Changing a minibinder against the exodeoxyribonuclease 7 small subunit

The target is the exodeoxyribonuclease 7 small subunit from Alphaproteobacteria.

Target sequence: MTDQDLQDQIRTLSFEQAIERLEAIVGQLEQGRAGLEQSIALFAEGSELKRHCAAKLADAQMRIERLQIDADGQPRGSAPLSRTPHDRARTRP

Starting binder: MSDAALEYLRDLRDAALSSSPRGQRRAVERVFRILRRVARRVLGEDGGEDPEAAEPEFDLSDEDRIRIARRILDIIDDILRVRIERAARRR

Structure prediction before any mutation:
Amino acid sequence: MTDQDLQDQIRTLSFEQAIERLEAIVGQLEQGRAGLEQSIALFAEGSELKRHCAAKLADAQMRIERLQIDADGQPRGSAPLSRTPHDRARTRP
Amino acid sequence: MSDAALEYLRDLRDAALSSSPRGQRRAVERVFRILRRVARRVLGEDGGEDPEAAEPEFDLSDEDRIRIARRILDIIDDILRVRIERAARRR
């Protein structure tokens, strides 16, 4: 199984499916029965699964922030607080 | 994220990386339980029943739950790294 095949399989997983596979990998590594080569392969798969999960969380966070801005927080774009070092919208009373 | 949440995650990480096999296993199980809750609560994935739906969910915003989940993924990364480093140092 190549790295591309692994990424293709992982790309289709839901967040919950990915964490189930992560838990299985951690269990195999905790048992201590994997040799170095198998441990490296498990680590590579686990790292890719973790990256996949992180991407799903980042996407969810952006969607939540957009919904909160549109629905609850900042109805009219005049964000009162900006902490960027180069901020042209510093129109403060 | 609150100081209480950061302290909890630090303690969870320490337990998950500890040399105590039972403590380590319990901590790892809790790590994945939290992630499953995030999957259901925040991401809307309906992969199974939530046996602990009675927890007070208004104490944590969805943004805080995501931040906690990201920290938990870092704990998993540390677990993976410690295990591979141990295998590499067996000489």
């Amino acid at each position: 199984m190549t790295d591309q095949d692994l990424q293709d399989q992982i790309r289709t997983l839901s967040f919950e499916q990915a964490i189930e596979r992560l838990e299985a990998i951690v269990g195999q590594l905790e048992q201590g029965r994997a040799g170095l080569e198998q441990s490296i392969a498990l680590f590579a798969e686990g790292s890719e699964l973790k990256r996949h999960c992180a991407a799903k969380l980042a996407d969810a966070q952006m969607r939540i922030e957009r919904l909160q801005i549109d629905a609850d927080g900042q109805p009219r774009g005049s964000a009162p607080l900006s902490r960027t070092p180069h901020d042209r919208a510093r129109t403060r009373p | 994220m609150s100081d209480a949440a950061l302290e909890y995650l630090r303690d969870l990480r320490d337990a998950a990386l500890s040399s105590s096999p039972r403590g380590q296993r319990r901590a790892v199980e809790r790590v994945f339980r939290i992630l499953r809750r995030v999957a259901r609560r925040v991401l809307g994935e309906d992969g199974g029943e939530d046996p602990e739906a009675a927890e007070p969910e208004f104490d944590l915003s969805d943004e805080d739950r995501i931040r906690i989940a990201r920290r938990i993924l870092d704990i998993i990364d540390d677990i993976l790294r410690v295990r591979i480093e141990r295998a590499a140092r067996r000489r």

All structures here are predicted, and each outcome is computed from the modelled interface rather than measured.

Q: In the starting binder, our first reference, Phe32 lies against target Ile19, Leu22, Glu23 and Val26, and Leu35 against target Phe15 and Ile19. What do Phe32→Tyr and Leu35→Ser do?

A: Predicted affinity decreases sharply. Tyr32 hydrogen-bonds to target Glu20 and leaves its nonpolar partners, while Ser35 keeps its neighbours. Either hydroxyl may be costly to bury on this greasy patch. The reference stays, as it does unless a variant improves on it.

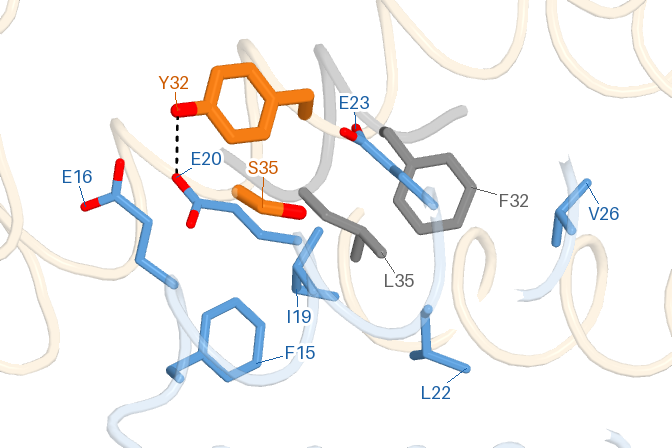
Phe32→Tyr and Leu35→Ser near target Phe15, Ile19 and Glu23, with old side chains gray, new ones orange and target residues blue. Each close-up shows one of several predicted models, with close polar atoms joined by dashes; the text goes by what most predictions agree on, which may be fewer bonds.

Q: Binder Gln24 grazes target Glu30, and binder Arg81 grazes target Phe43. What follows from Gln24→Ala and Arg81→Glu?

A: The pair is predicted to be harmless. Ala24 has no stable contact and Glu81 still grazes target Phe43, suggesting that both sit at the margins.

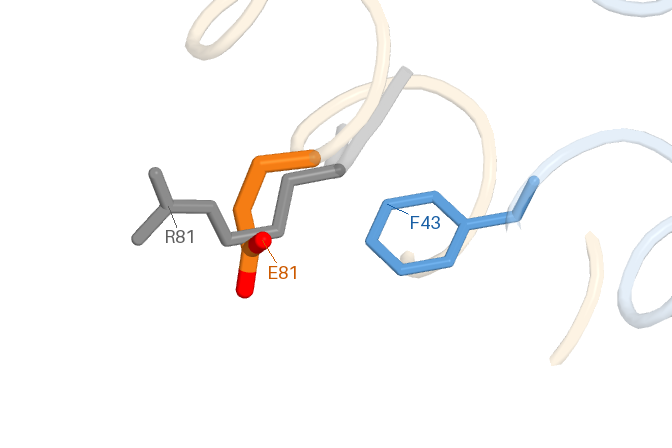
Arg81→Glu beside target Phe43.

Q: Binder Leu35 and Leu43 both rest on target Phe15. How do Leu35→Trp and Leu43→Lys fare?

A: The modelled interaction gets weaker. Trp35 additionally reaches target Leu22 and Cys53, but Lys43 leaves target Phe15. Lost nonpolar cover or crowding by tryptophan may outweigh the extra reach.

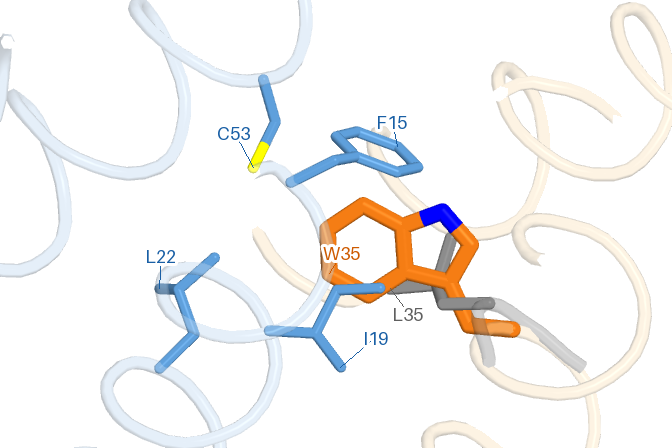
Leu35→Trp among target Phe15, Ile19, Leu22 and Cys53.

Q: In the binder's loops, Asp46 has no lasting target contact and Arg91 brushes target Leu36. What about Asp46→Pro with Arg91→Gln?

A: Predicted affinity increases, and both changes enter the reference. Gln91 settles against target Leu36, while Pro46 stays clear of the target. The closer fit could help, as could a loop stiffened by proline.

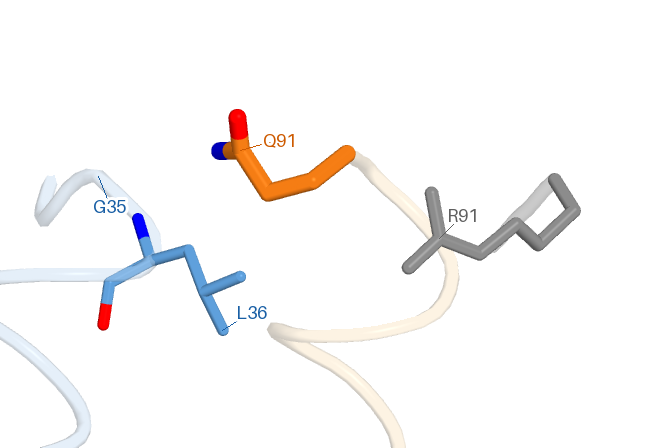
Arg91→Gln near target Gly35 and Leu36, with the old binder overlaid on the new pose.

Q: Binder Phe32 covers the patch around target Leu22, Ala69 meets target Leu57, and Ile84 meets target Ser39, Ile40 and Phe43. What comes of Phe32→Leu, Ala69→Lys and Ile84→Leu?

A: This is a far poorer predicted binder. The model cannot place it reliably, so there are no contacts to explain the result.

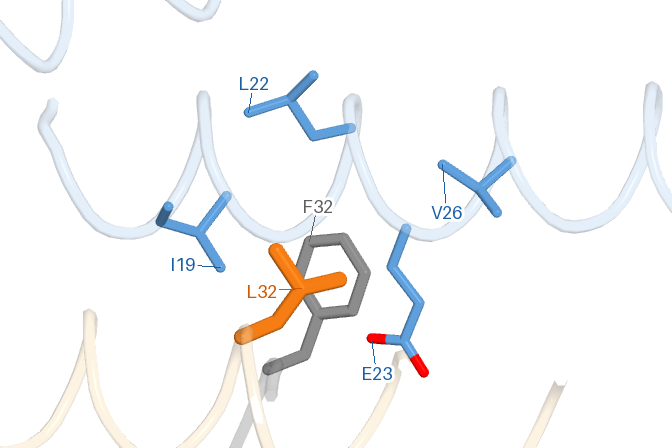
Phe32→Leu with target Ile19, Leu22, Glu23 and Val26.

Q: Binder Arg25 skims target Glu30, Ala39 sits on target Phe15 and Glu16, and Arg83 lies along target Leu29 and Glu30. How do Arg25→His, Ala39→Ile and Arg83→Ile compare?

A: Together they are expected to hurt. The backbone of His25 hydrogen-bonds to target Glu30, Ile83 keeps its partners, and Ile39 meets target Phe15 and Ile19. Binder Leu35 loses target Phe15, so the bulkier Ile39 may be displacing it.

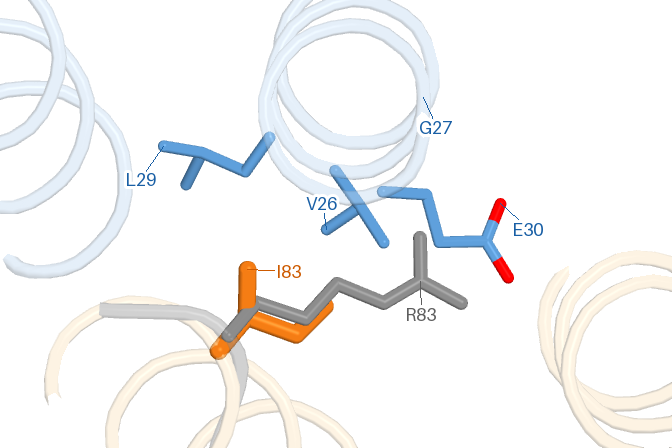
Arg83→Ile near target Val26, Leu29 and Glu30.

Q: With binder Arg25 at the edge of target Glu30 and Ile84 on target Ser39, Ile40 and Phe43, what do Arg25→Glu and Ile84→Ser do?

A: Predicted affinity is about unchanged. Glu25 has no stable partner, and Ser84 touches target Leu29 and Phe43. New contacts elsewhere, including binder Arg83 on target Val26, may offset the smaller side chain.

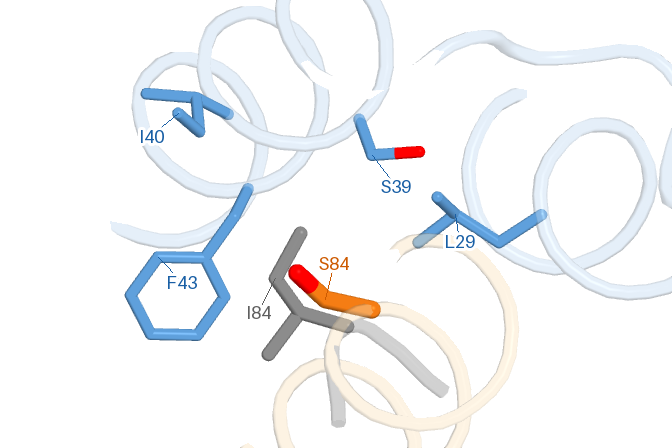
Ile84→Ser among target Leu29, Ser39, Ile40 and Phe43.

Q: Binder Ile76 only just reaches target Leu22, Ala87 grazes target Ser39, and Gln91 rests on target Leu36. What happens with Ile76→Met, Ala87→Ile and Gln91→Arg?

A: The modelled interaction gets weaker. Met76 presses on target Leu22 and Ile87 on target Leu36 and Ser39, but Arg91 merely brushes target Leu36. Restoring arginine may cost more than the added packing supplies.

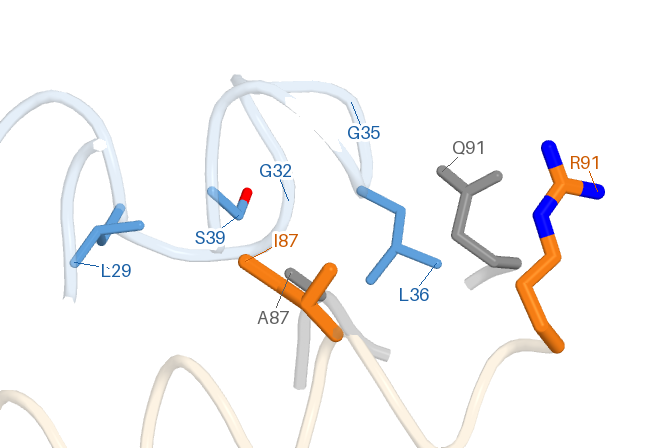
Ala87→Ile and Gln91→Arg near target Leu36 and Ser39.

Q: Binder Glu45 hydrogen-bonds to target Ser14 and the backbone of target Phe15 and Glu16. Binder Ile79 touches target Val26, and Ile84 touches target Ser39, Ile40 and Phe43. What of Glu45→Met, Ile79→Phe and Ile84→Arg?

A: The set is predicted to be harmful. Phe79 adds target Leu29, but Arg84 retains only target Phe43 and Met45 loses the hydrogen bonds. A carboxylate suits the exposed backbone amides where a helix begins, so its removal may contribute.

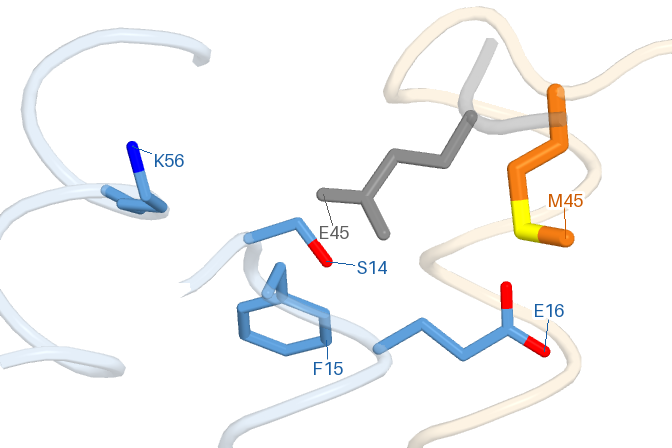
Glu45→Met near target Ser14, Phe15 and Glu16.

Q: Binder Glu45 caps that target helix, Ile66 lies on target Ala60 and Gln61, and Gln91 on target Leu36. How do Glu45→Asp, Ile66→Asn and Gln91→Val fare?

A: Predicted affinity decreases. Asp45 and Val91 hold no lasting contacts, while Asn66 shifts to target Leu57 and hydrogen-bonds to its backbone. Aspartate keeps the charge but may be too short to cap the helix.

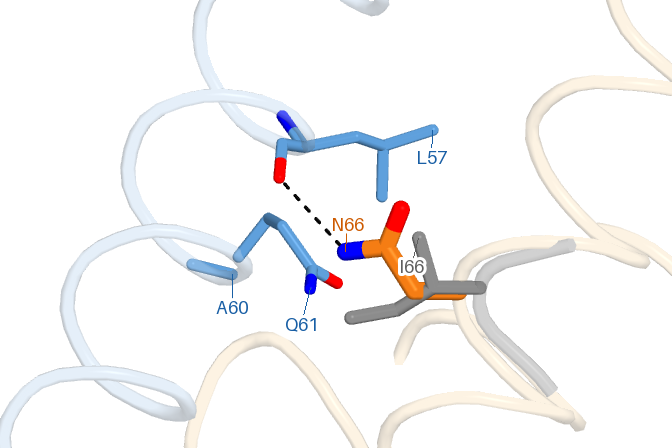
Ile66→Asn near target Leu57, Ala60 and Gln61, with the old binder overlaid on the new pose.

Q: Binder Arg25 brushes target Glu30, Ala39 contacts target Phe15 and Glu16, and Gly47 skims target Glu16. What do Arg25→Gln, Ala39→Val and Gly47→Lys bring?

A: The modelled interaction holds about level. Gln25 and Lys47 lack stable partners, and Val39 stays on target Phe15. Binder Glu45 loses part of its hold, which suggests that not all its contacts are needed.

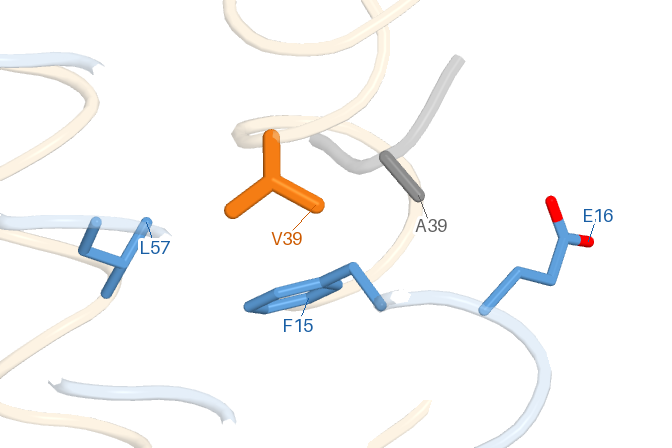
Ala39→Val near target Phe15, Glu16 and Leu57.

Q: Binder Arg25 lightly touches target Glu30, Arg90 grazes target Gly32 and Ala34, and Gln91 sits on target Leu36. What about Arg25→His, Arg90→Leu and Gln91→Arg?

A: The variant is a poorer predicted binder. Leu90 loses its faint contacts, while His25 and Arg91 keep their partners. Such small differences do not explain the outcome.

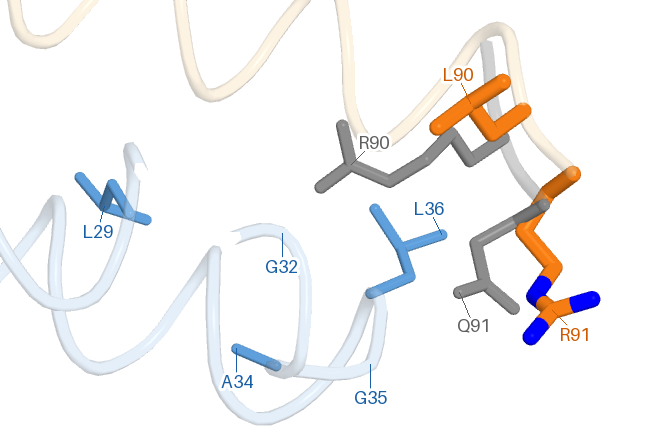
Gln91→Arg and Arg90→Leu near target Gly32, Ala34 and Leu36.

Q: Binder Phe32 spans target Ile19 to Val26, Ala39 touches target Phe15 and Glu16, and Arg40 forms a salt bridge with that glutamate. What results from Phe32→Met, Ala39→Asp and Arg40→Lys?

A: These changes are expected to hurt. Met32 misses target Val26, Lys40 loses the bridge, and Asp39 puts a negative charge beside target Glu16. Trading attraction for repulsion is a plausible cause.

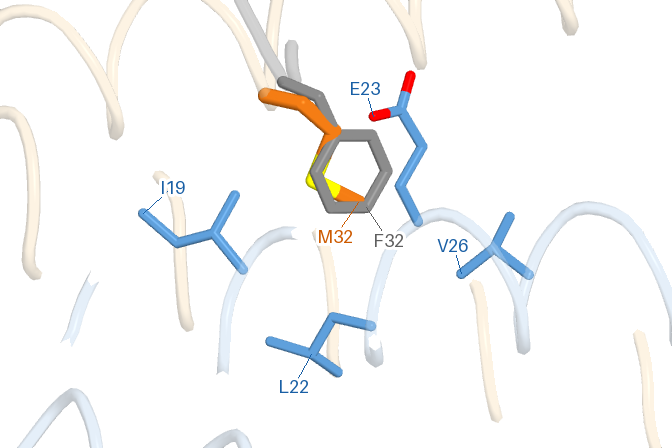
Phe32→Met with target Ile19, Leu22, Glu23 and Val26.

Q: Binder Phe32 contacts target Ile19, Leu22, Glu23 and Val26, while Asp62 just reaches target Ile64. How do Phe32→His and Asp62→Trp compare?

A: The modelled interaction gets much weaker. Trp62 leans on target Ile64, and His32 hydrogen-bonds to the backbone of target Glu23 but gives up target Leu22 and Val26. A smaller, polar ring probably covers this hydrophobic surface poorly.

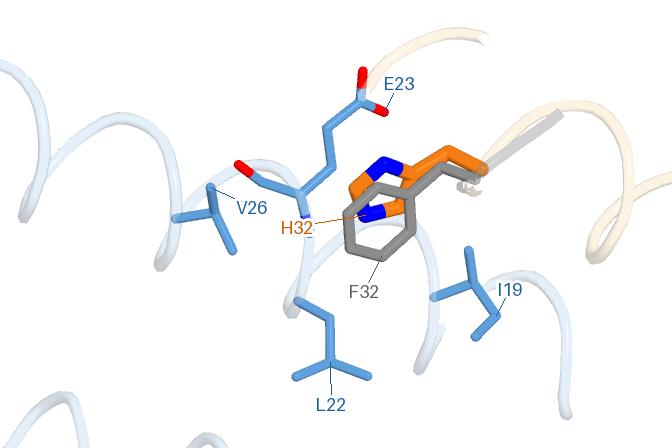
Phe32→His with target Ile19, Leu22, Glu23 and Val26.

Q: Binder Glu45 caps the helix at target Phe15, Asp62 grazes target Ile64, and Ala69 rests on target Leu57. What do Glu45→Arg, Asp62→Arg and Ala69→Glu do?

A: Predicted affinity decreases. Arg62 lies against target Ile64, but Arg45 disengages and Glu69 brings a charge to target Leu57. The lost cap or the charge on a nonpolar surface could be responsible.

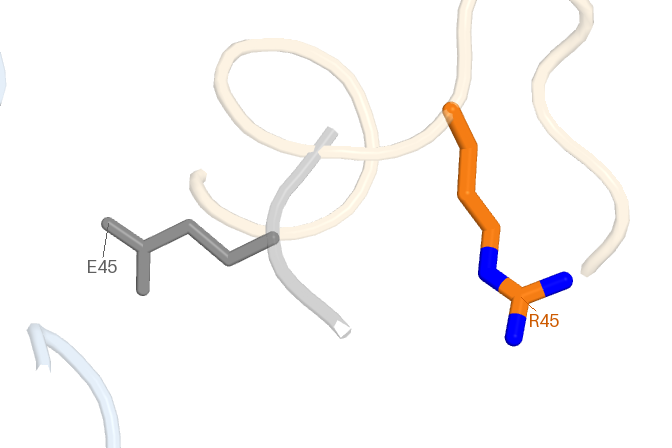
Glu45→Arg, with the old binder overlaid on the new pose and no target residue near enough to draw.

Q: Binder Asp77 skims target Lys50, Arg83 lies along target Leu29 and Glu30, and Ile84 meets target Ser39, Ile40 and Phe43. What follows from Asp77→Gly, Arg83→Ala and Ile84→Phe?

A: The modelled interaction gets stronger, and all three join the reference. Gly77 still skims target Lys50, Ala83 keeps target Leu29, and Phe84 inherits isoleucine's partners. Binder Gln24 gains a hydrogen bond to target Glu30, and Gln91 one to the backbone of target Ala34, although binder Glu45 loses contacts. The ring may cover its patch more fully beside a smaller neighbour, but no single change can be credited.

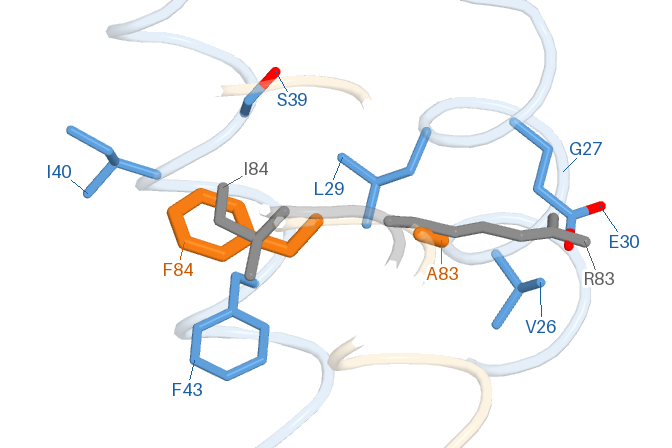
Ile84→Phe and Arg83→Ala near target Leu29, Glu30, Ser39, Ile40 and Phe43.

Q: Binder Phe32 now touches target Ile19, Leu22 and Glu23, Leu80 sits on target Phe43 and Gly46, and Gln91 hydrogen-bonds to the backbone of target Ala34 and Leu36. What of Phe32→Ile, Leu80→Tyr and Gln91→Leu?

A: The combination is predicted to be very harmful. Tyr80 adds target Val26, but Ile32 loses target Leu22, and Leu91 packs without the hydrogen bonds. Both losses may matter, as may tyrosine's bulk.

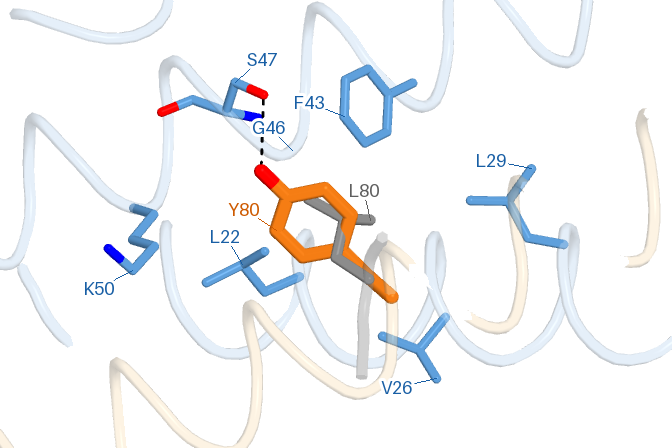
Leu80→Tyr among target Val26, Phe43 and Gly46.

Q: Binder Asp62 contacts target Ile64, Ile66 contacts target Ala60, Gln61 and Ile64, and Glu85 has no regular partner. How do Asp62→Lys, Ile66→Val and Glu85→Arg fare?

A: They are predicted to be harmless. Lys62 stays on target Ile64, Val66 keeps only target Gln61, and Arg85 remains free. This end of the interface seems to tolerate some trimming.

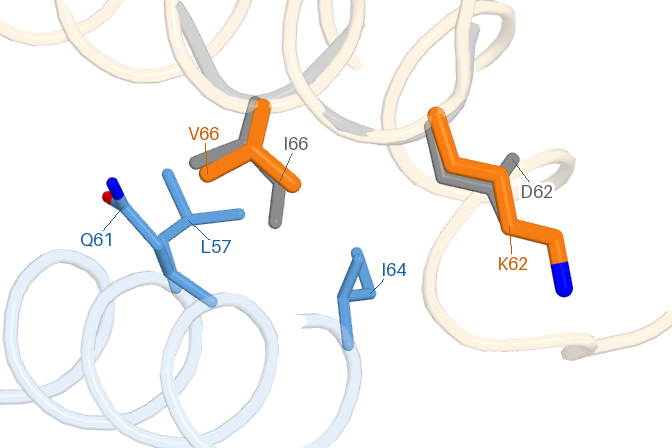
Ile66→Val and Asp62→Lys near target Leu57, Gln61 and Ile64, with the old binder overlaid on the new pose.

Q: Binder Asp50 sits in a loop without stable target contact, and Leu80 rests on target Phe43 and Gly46. What happens with Asp50→Leu and Leu80→Phe?

A: The result is a poorer predicted binder. Leu50 stays unengaged, and Phe80 adds target Val26, Leu29 and Ser47, yet binder Ile76 loses target Leu22. The larger ring may wedge the helices apart, though the loop change could also contribute.

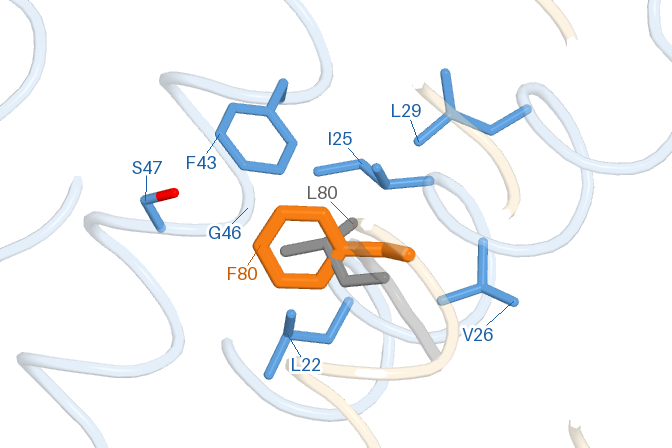
Leu80→Phe among target Val26, Leu29, Phe43, Gly46 and Ser47.

The best predicted binder overall carries Asp46→Pro, Asp77→Gly, Arg83→Ala, Ile84→Phe and Arg91→Gln.

Its sequence: MSDAALEYLRDLRDAALSSSPRGQRRAVERVFRILRRVARRVLGEPGGEDPEAAEPEFDLSDEDRIRIARRILDIIGDILRVAFERAARRQ

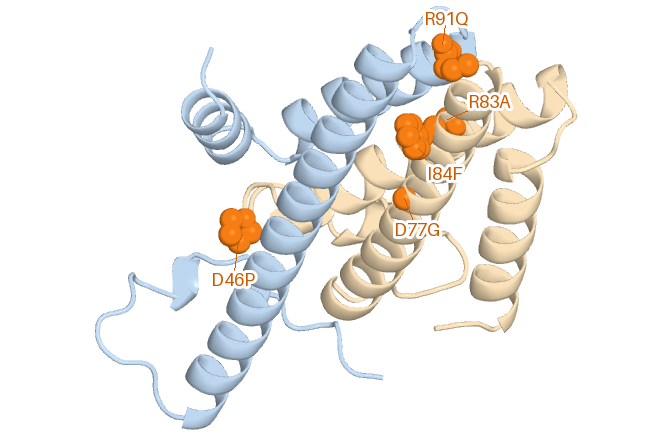
The final complex, with the target pale blue, the binder pale orange and side chains that differ from the start as orange spheres.

The predictions favor a largely nonpolar face built from two binder helices. On one, they favor Phe32 against target Ile19 and Leu22: every variant replacing it fares worse, usually far worse, though none changes it alone. Around target Phe15 they favor binder Leu35, Leu43 and a small nonpolar residue at 39, with binder Arg36 and Arg40 pairing with target Glu23 and Glu16.

On the other helix, they favor Ala69 against target Leu57, leucine rather than an aromatic ring at 80 against target Phe43 and Gly46, and Phe84 in company with Gly77 and Ala83. In the binder's loops they favor Pro46 together with Gln91, whose amide can hydrogen-bond to the target backbone. Glutamate is the safer choice at binder position 45, although its contacts fade in the best design.

Binder positions 62, 81 and 85 each accept a charge reversal in at least one variant. The predictions argue against polar or charged groups on the patches around target Phe15, Leu22 and Leu57, against an acid at binder position 39, and against adding bulk merely to touch more of the target.